A nanobody against a Costars family protein

The surface this nanobody covers is mostly loop, with a little helix alongside, and it offers a mixture of hydrophobic side chains, charged groups and exposed backbone. It belongs to a Costars family protein from Oryzinae.

The target sequence is: MNVEEEVGKLKEEIQRLGQKQPDGSYKVTFGVIFNDDRCANIFEALVGTLRAAKKRKIVKYDGELLLQGAHDNVEITLLPPPAVAAA

The starting nanobody is: QVQLVESGGGLVQAGGSLRLSCAASGRIDGPYRMGWFRQAPGKEREFVAVVASSEDVSDYAHSVKGRFTISRDNAKNTVYLQMNSLKPEDTAVYYCAVILLRPGRPMYYYWGQGTQVTVSS

Structure prediction before any mutation:
């Protein structure tokens, strides 16, 4: 699976697992994503996919090398799409 | 079958420096990280720093960022923690870890025995 595909699926899974915010973003912790059975079958290298999404400004979170256990409570924010001409 | 040996702990005054070393021996199959954790009396073990040799990337706990530096010697399979500007709250047993990244499975931790760092005021 290529990086673009994995980032696309990451966006879908964060929306499924996370809580929608008033500004249209979604929030979920790293541990919730990592321990989810569906995500375990989708992502071979979840930390790498998260880093790619962060570099593309699709998600934000503190840190670079998230570790299961140590960073389970790190909050991942799926950012809303950049503002364009709104209706 | 990974064995980790820490060294370099000791007693130091606040503001001082220490350098911890951890040599890993044994076979490590697959991608892994090396890192440092610490445990103060009455507290849970907490993350300090981690490094990925293949990506030249490191990460730090917020409380130590700017003061501690993790580095690695790939030829010796050894990780170091340079601790500068030490504070009494840095007092803890410091544990070296090898964190095995297993696709589709939980990460697996190999732990060292720990080395005591005591920072006096």
């Amino acid at each position: 699976m290529n990086v673009e595909e994995e980032v696309g699926k990451l966006k879908e899974e964060i929306q499924r697992l996370g809580q929608k915010q008033p500004d249209g973003s979604y929030k979920v912790t790293f541990g919730v994503i990592f321990n989810d059975d569906r995500c375990a079958n989708i992502f071979e290298a979840l930390v790498g996919t998260l880093r790619a999404a962060k570099k593309r400004k699709i998600v934000k979170y503190d840190g670079e090398l998230l570790l299961q256990g140590a960073h389970d409570n790190v909050e991942i924010t799926l950012l809303p799409p950049p503002a364009v001409a709104a209706a | 079958q990974v064995q980790l040996v820490e060294s370099g702990g000791g007693l130091v005054q606040a503001g001082g420096s220490l350098r911890l070393s951890c040599a890993a021996s044994g076979r490590i199959d697959g991608p892994y990280r090396m890192g440092w954790f610490r445990q103060a009396p009455g507290k849970e073990r907490e993350f300090v720093a981690v490094v990925a040799s293949s990506e030249d990337v490191s990460d730090y706990a917020h409380s130590v960022k700017g003061r501690f530096t993790i580095s690695r010697d790939n030829a010796k399979n050894t990780v170091y923690l340079q601790m500068n500007s030490l504070k009494p709250e840095d007092t803890a047993v410091y544990y070296c870890a090898v964190i095995l990244l297993r696709p589709g499975r939980p990460m697996y931790y190999y732990w060292g025995q720990g080395t005591q760092v005591t920072v006096s005021s």

Both chains are numbered sequentially, with no antibody numbering scheme. All structures and effects described here are computed, and real binding may differ.

At the start, the binder's F47, V50, A52, V57, I99 and M107 make a hydrophobic bed for the target's L65 and L67. Binder D59 and Y109 hydrogen bond to the backbone of that target loop, and binder E55 forms a salt bridge with target R51. Each mutant is compared with the parent sequence, meaning the best design up to that point.

The first mutant combines V57->I and D59->P in CDR2, and the prediction calls it worse. In the parent, V57 rests against target L65, while D59 lies along G63 and E64 and hydrogen bonds to the backbone of E64 and L65. The mutant cannot be placed reliably on the target. Proline lacks both a carboxylate and an amide hydrogen, so lost backbone pairing is a plausible cause, though the larger isoleucine may contribute.

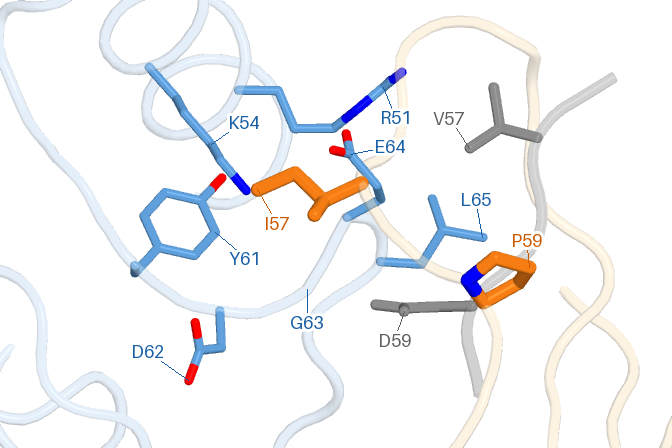
V57->I and D59->P overlaid on the parent's pose near target G63, E64 and L65, with old side chains gray, new ones orange and target residues blue. These views use one predicted model apiece and draw its polar contacts as dashes; the discussion ignores those that don't recur across predictions.

L100->Y and R102->E, placed in the parent's CDR3, shift predicted binding unfavorably. Neither original residue holds a lasting contact with the target, yet the mutant's binding mode becomes uncertain. The contacts do not explain this; the added bulk or the reversed charge may disturb the loop.

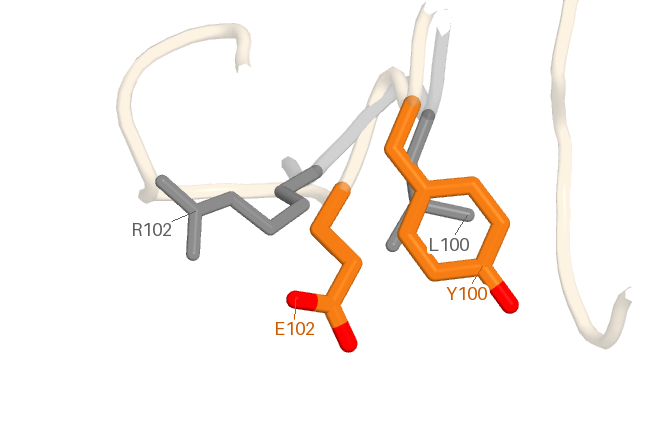
L100->Y and R102->E overlaid on the parent's pose, with no target residue near enough to draw.

Substituting A52->G and D59->E reduces the expected affinity. Glycine removes the methyl group that meets target L65, and glutamate keeps the charge of D59 but carries it farther out, perhaps beyond good reach of the E64 and L65 backbone. No dependable arrangement emerges, and either mutation could be responsible.

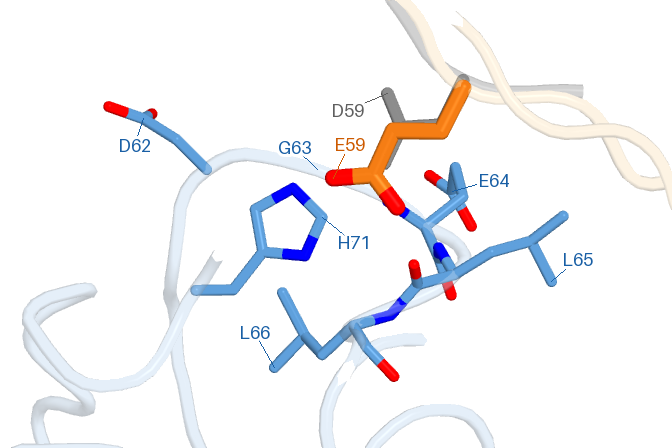
D59->E overlaid on the parent's pose beside target G63, E64 and L65.

The affinity of the P103->E mutant is estimated to be lower than the parent's. P103, in CDR3, only grazes target E44, and with glutamate there the binder has no well-defined placement. An acid next to E44 could be repelled, and the loop may also miss the stiffness of proline.

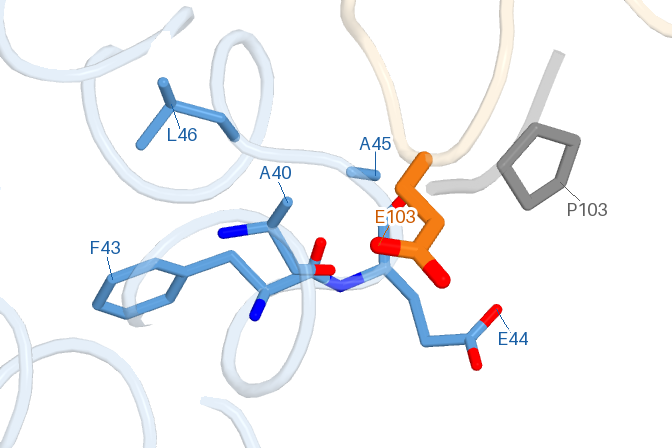
P103->E overlaid on the parent's pose near target A40, F43 and E44.

The G104->H mutant should, by prediction, bind far more tightly than the parent. Glycine at this CDR3 position merely brushes target A40 and E44. Histidine lies against F43 and E44, hydrogen bonds to the backbone of A40 and F43, and pairs its own backbone with that of E44. A flat ring with polar nitrogens seems well suited to this spot, where a helix ends and leaves backbone groups available. This mutant becomes the parent sequence.

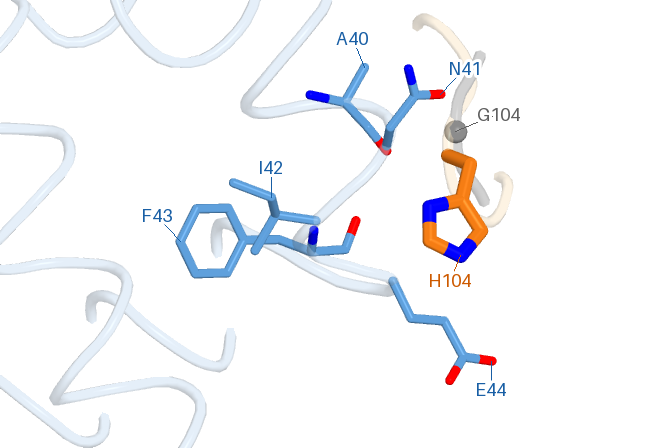
G104->H beside target A40 through E44.

Together, R105->I and P106->F make the modelled binder far less sticky toward the target. Both original CDR3 residues skim target F34, and P106 also skims Q68, but the mutant finds no convincing way to sit. Extra hydrophobic bulk near F34 brings no evident reward, possibly because it reshapes the stretch between the binder's H104 and M107.

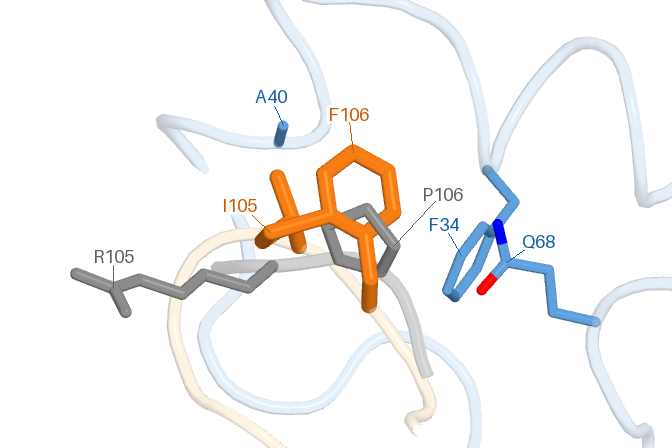
R105->I and P106->F near target F34, A40 and Q68.

For P103->D with P106->L, the computed verdict is much worse. P103 now rests on target E44 in the parent, and aspartate gives up that contact, while leucine touches F34 and Q68 as faintly as P106 does. Binder R105 gains target A40, but I99 leaves L67 and H104 loses its backbone pairing with E44. Removing both prolines probably lets CDR3 slip, and an acid near E44 may add to the trouble.

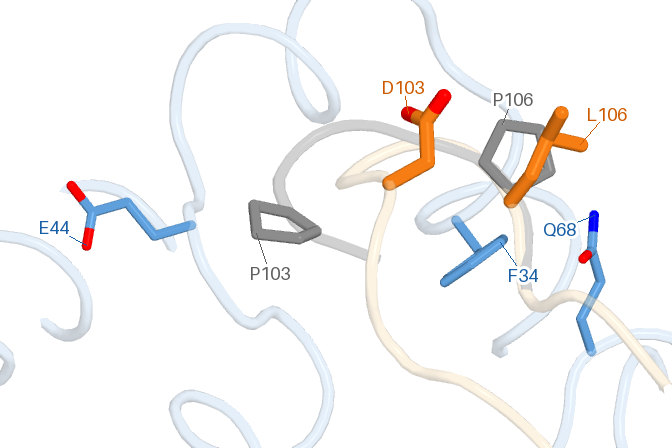
P103->D and P106->L with target F34, E44 and Q68.

Putting V51->T and H104->G into the parent moves predicted binding in the unfavorable direction. In CDR2, threonine stays at the fringe of target L65, just as valine does. Glycine surrenders the histidine's hydrogen bonds and keeps only glancing contact with A40, F43 and E44. Since this undoes the earlier gain, it is the likelier cause.

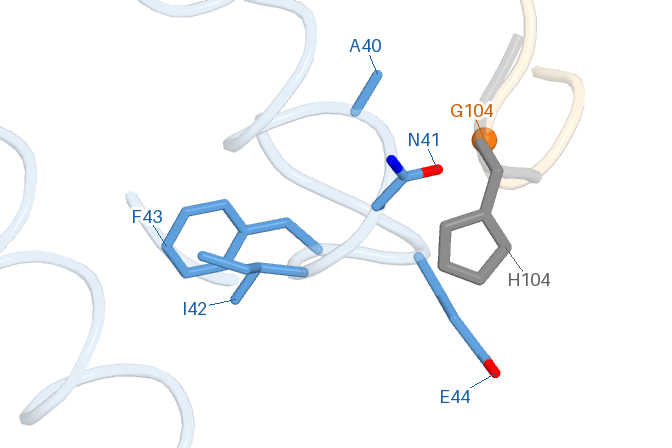
H104->G beside target A40 through E44.

The Y108->R substitution is roughly neutral for predicted affinity. Neither side chain at this CDR3 position engages the target consistently, which probably explains why an aromatic ring can be traded for a positive charge. The parent keeps its tyrosine.

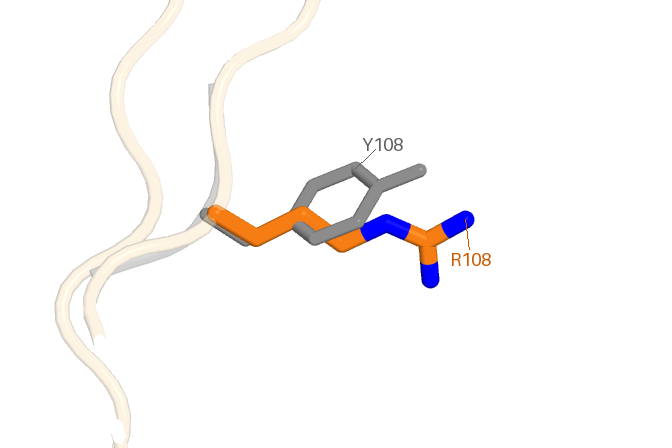
Y108->R, with no target residue close enough to appear.

Next door, Y109->I gives an estimated affinity far below the parent's. Y109 hydrogen bonds to the backbone of target Q68, and with isoleucine the complex can no longer be modelled with confidence. A short, branched hydrocarbon has neither the reach of tyrosine nor its hydroxyl, which suggests that this bond is an important anchor.

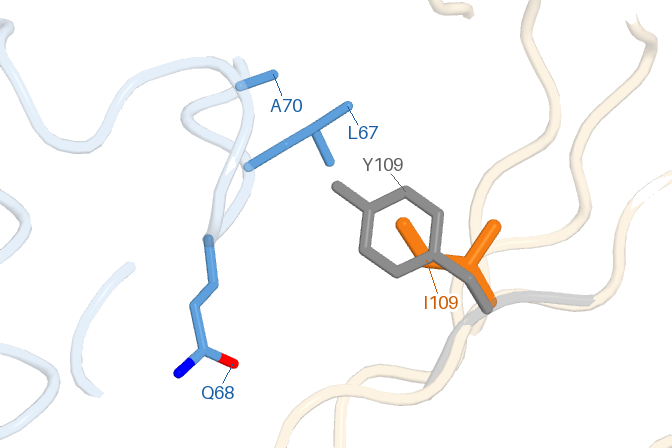
Y109->I overlaid on the parent's pose near target L67, Q68 and A70.

The mutant carrying R33->I and R105->I is expected to bind much more weakly than the parent. In the current parent, R33 of CDR1 lies against target L65 and hydrogen bonds to the backbone of L66; isoleucine keeps only the L65 contact. I105 skims F34 as the arginine does, but its neighbor H104 loses both its packing and its hydrogen bond with target F43. The damage may therefore come partly through CDR3, although the two mutations are not separated.

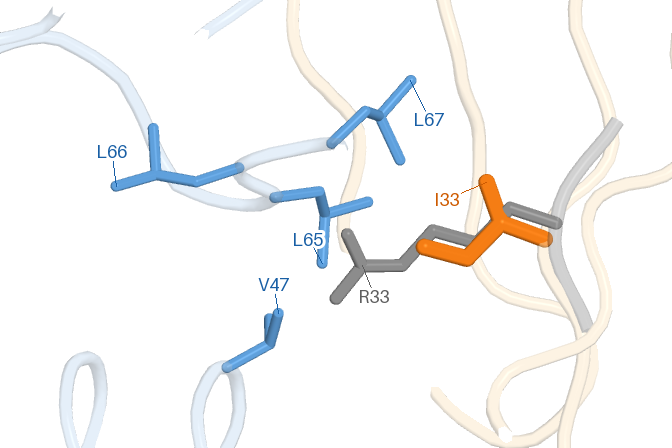
R33->I beside target V47, L65, L66 and L67.

V51->Y with Y109->I leaves the binder far less sticky in the prediction, with no trustworthy placement. The Y109 bond to target Q68 is again removed, and a large ring replaces a valine at the edge of L65. Y109->I is very damaging alone, so we learn little about the tyrosine at 51.

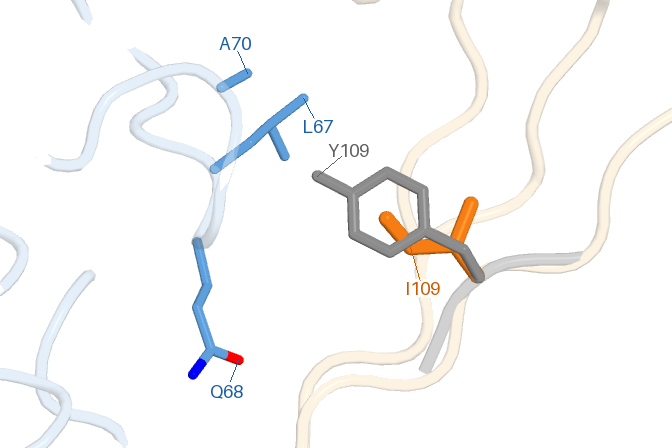
Y109->I overlaid on the parent's pose beside target L67, Q68 and A70.

S53->M in CDR2 with L101->I in CDR3 comes out better in the calculation. Neither position makes a persistent target contact before or after, so the contacts offer no explanation. An effect on loop shape is possible, but it cannot be assigned to either mutation. Both go forward in the parent sequence.

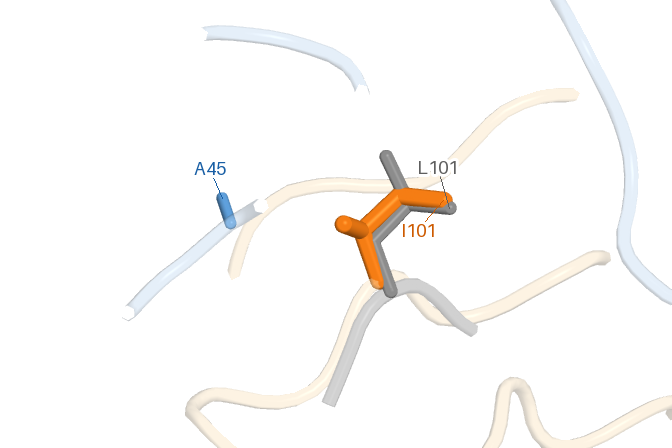
L101->I near target A45.

Introduced into this parent, P31->I and R33->H shift modelled binding favorably. Position 31 of CDR1 stays clear of the target. H33 keeps the contact with target L65 but drops the arginine's hydrogen bond to L66, so that bond appears dispensable here. A compact ring may suit L65, or replacing the proline may relax CDR1. Both mutations are carried forward.

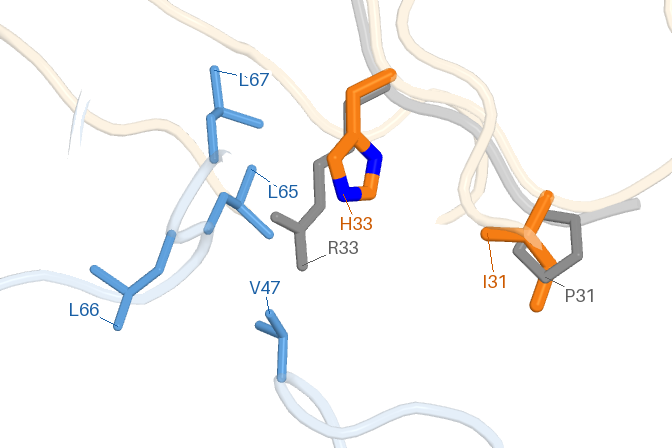
P31->I and R33->H with target V47, L65, L66 and L67.

The paired substitutions H33->L and S58->N lower the predicted affinity. Leucine only brushes target L65 and L67, where histidine sits firmly on L65, and position 58 of CDR2 remains marginal, now near E64 as well as L65. Binder F37 picks up L67, but A52 loses L65, I99 loses L67, and H104 loses its backbone pairing with E44. The whole interface seems to loosen, and hydrophobicity alone may not be enough at position 33.

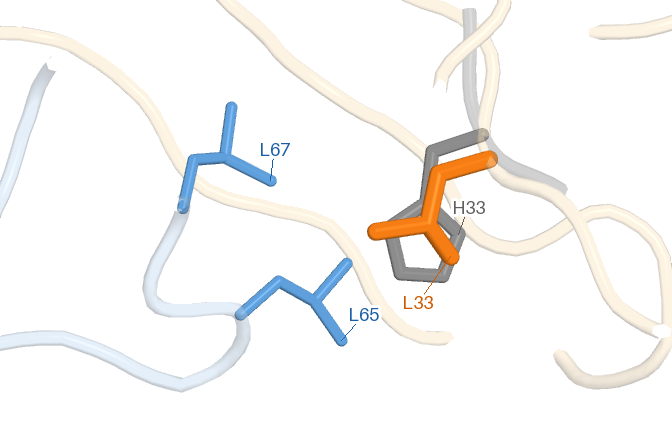
H33->L next to target L65 and L67.

With P106->V alone, affinity is estimated to fall far below the parent's. Valine keeps the faint contact with target F34 and loses the one with Q68. Binder H104 and R105 both gain contact with target A40, and R105 forms a salt bridge with D37, yet these additions do not compensate. Every mutant lacking P106 fares badly, so its ring probably matters for holding CDR3 in shape.

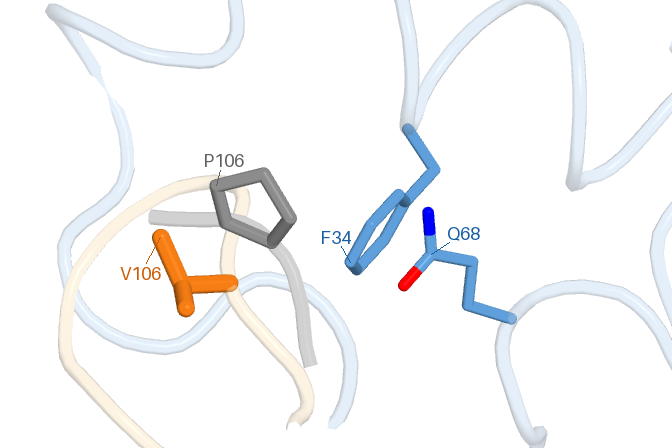
P106->V near target F34 and Q68.

The Y109->K mutant is predicted to hold the target far less tightly than the parent. Lysine is long and can donate hydrogen bonds, but it makes no stable contact. Binder Y108 takes over the bond to the Q68 backbone and H104 gains target A40 and L46, while H104 loses its hydrogen bond to F43 and framework F37 loses A70. With isoleucine also poor here, the position seems to need tyrosine's combination of a rigid ring and a polar tip.

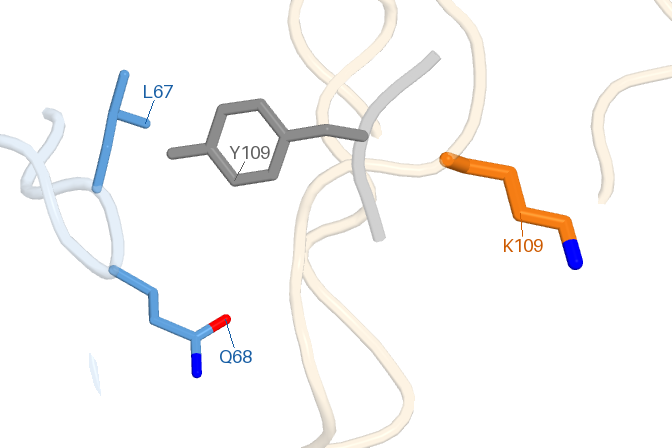
Y109->K beside target L67 and Q68.

The best design overall is thus the parent carrying P31->I, R33->H, S53->M, L101->I and G104->H. Its interface is modelled with confidence, and its predicted binding is far better than that of the starting nanobody.

Its sequence is: QVQLVESGGGLVQAGGSLRLSCAASGRIDGIYHMGWFRQAPGKEREFVAVVAMSEDVSDYAHSVKGRFTISRDNAKNTVYLQMNSLKPEDTAVYYCAVILIRPHRPMYYYWGQGTQVTVSS

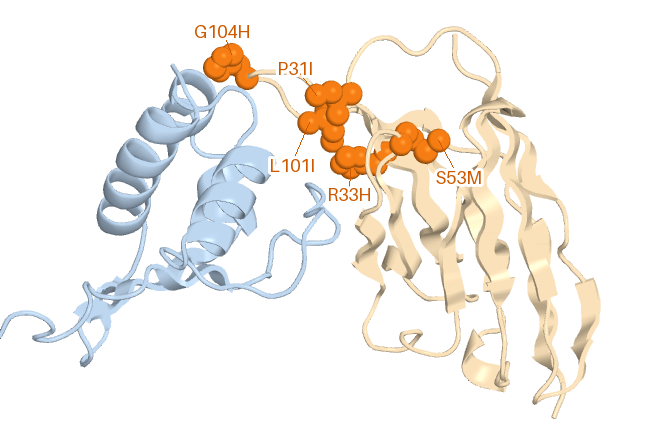
The whole final complex, with the target pale blue, the binder pale orange and side chains that differ from the start as orange spheres.

The predictions favor a binder that cradles the target's L65 and L67 while hydrogen bonding to exposed backbone on either side. Binder H33, V50, A52 and V57 surround L65; F47, V50, I99 and M107 cover L67; and framework F37 and F47 meet A70. M107 also reaches target F34 and Q68, and E55 pairs with R51, though most of these supporting residues are not tested individually. The clearest preferences are histidine at binder position 104, against the target's A40, F43 and E44, and tyrosine at 109, for the Q68 backbone. Aspartate at 59 is worth keeping for the E64 and L65 backbone, although it is only ever changed alongside another residue.

The predictions also favor keeping the binder's prolines at 103 and 106, whereas position 108 tolerates arginine. They argue against acids at 103 near target E44, against hydrophobic replacements in the 105 and 106 stretch, and against trusting new contacts that come with a rearranged CDR3.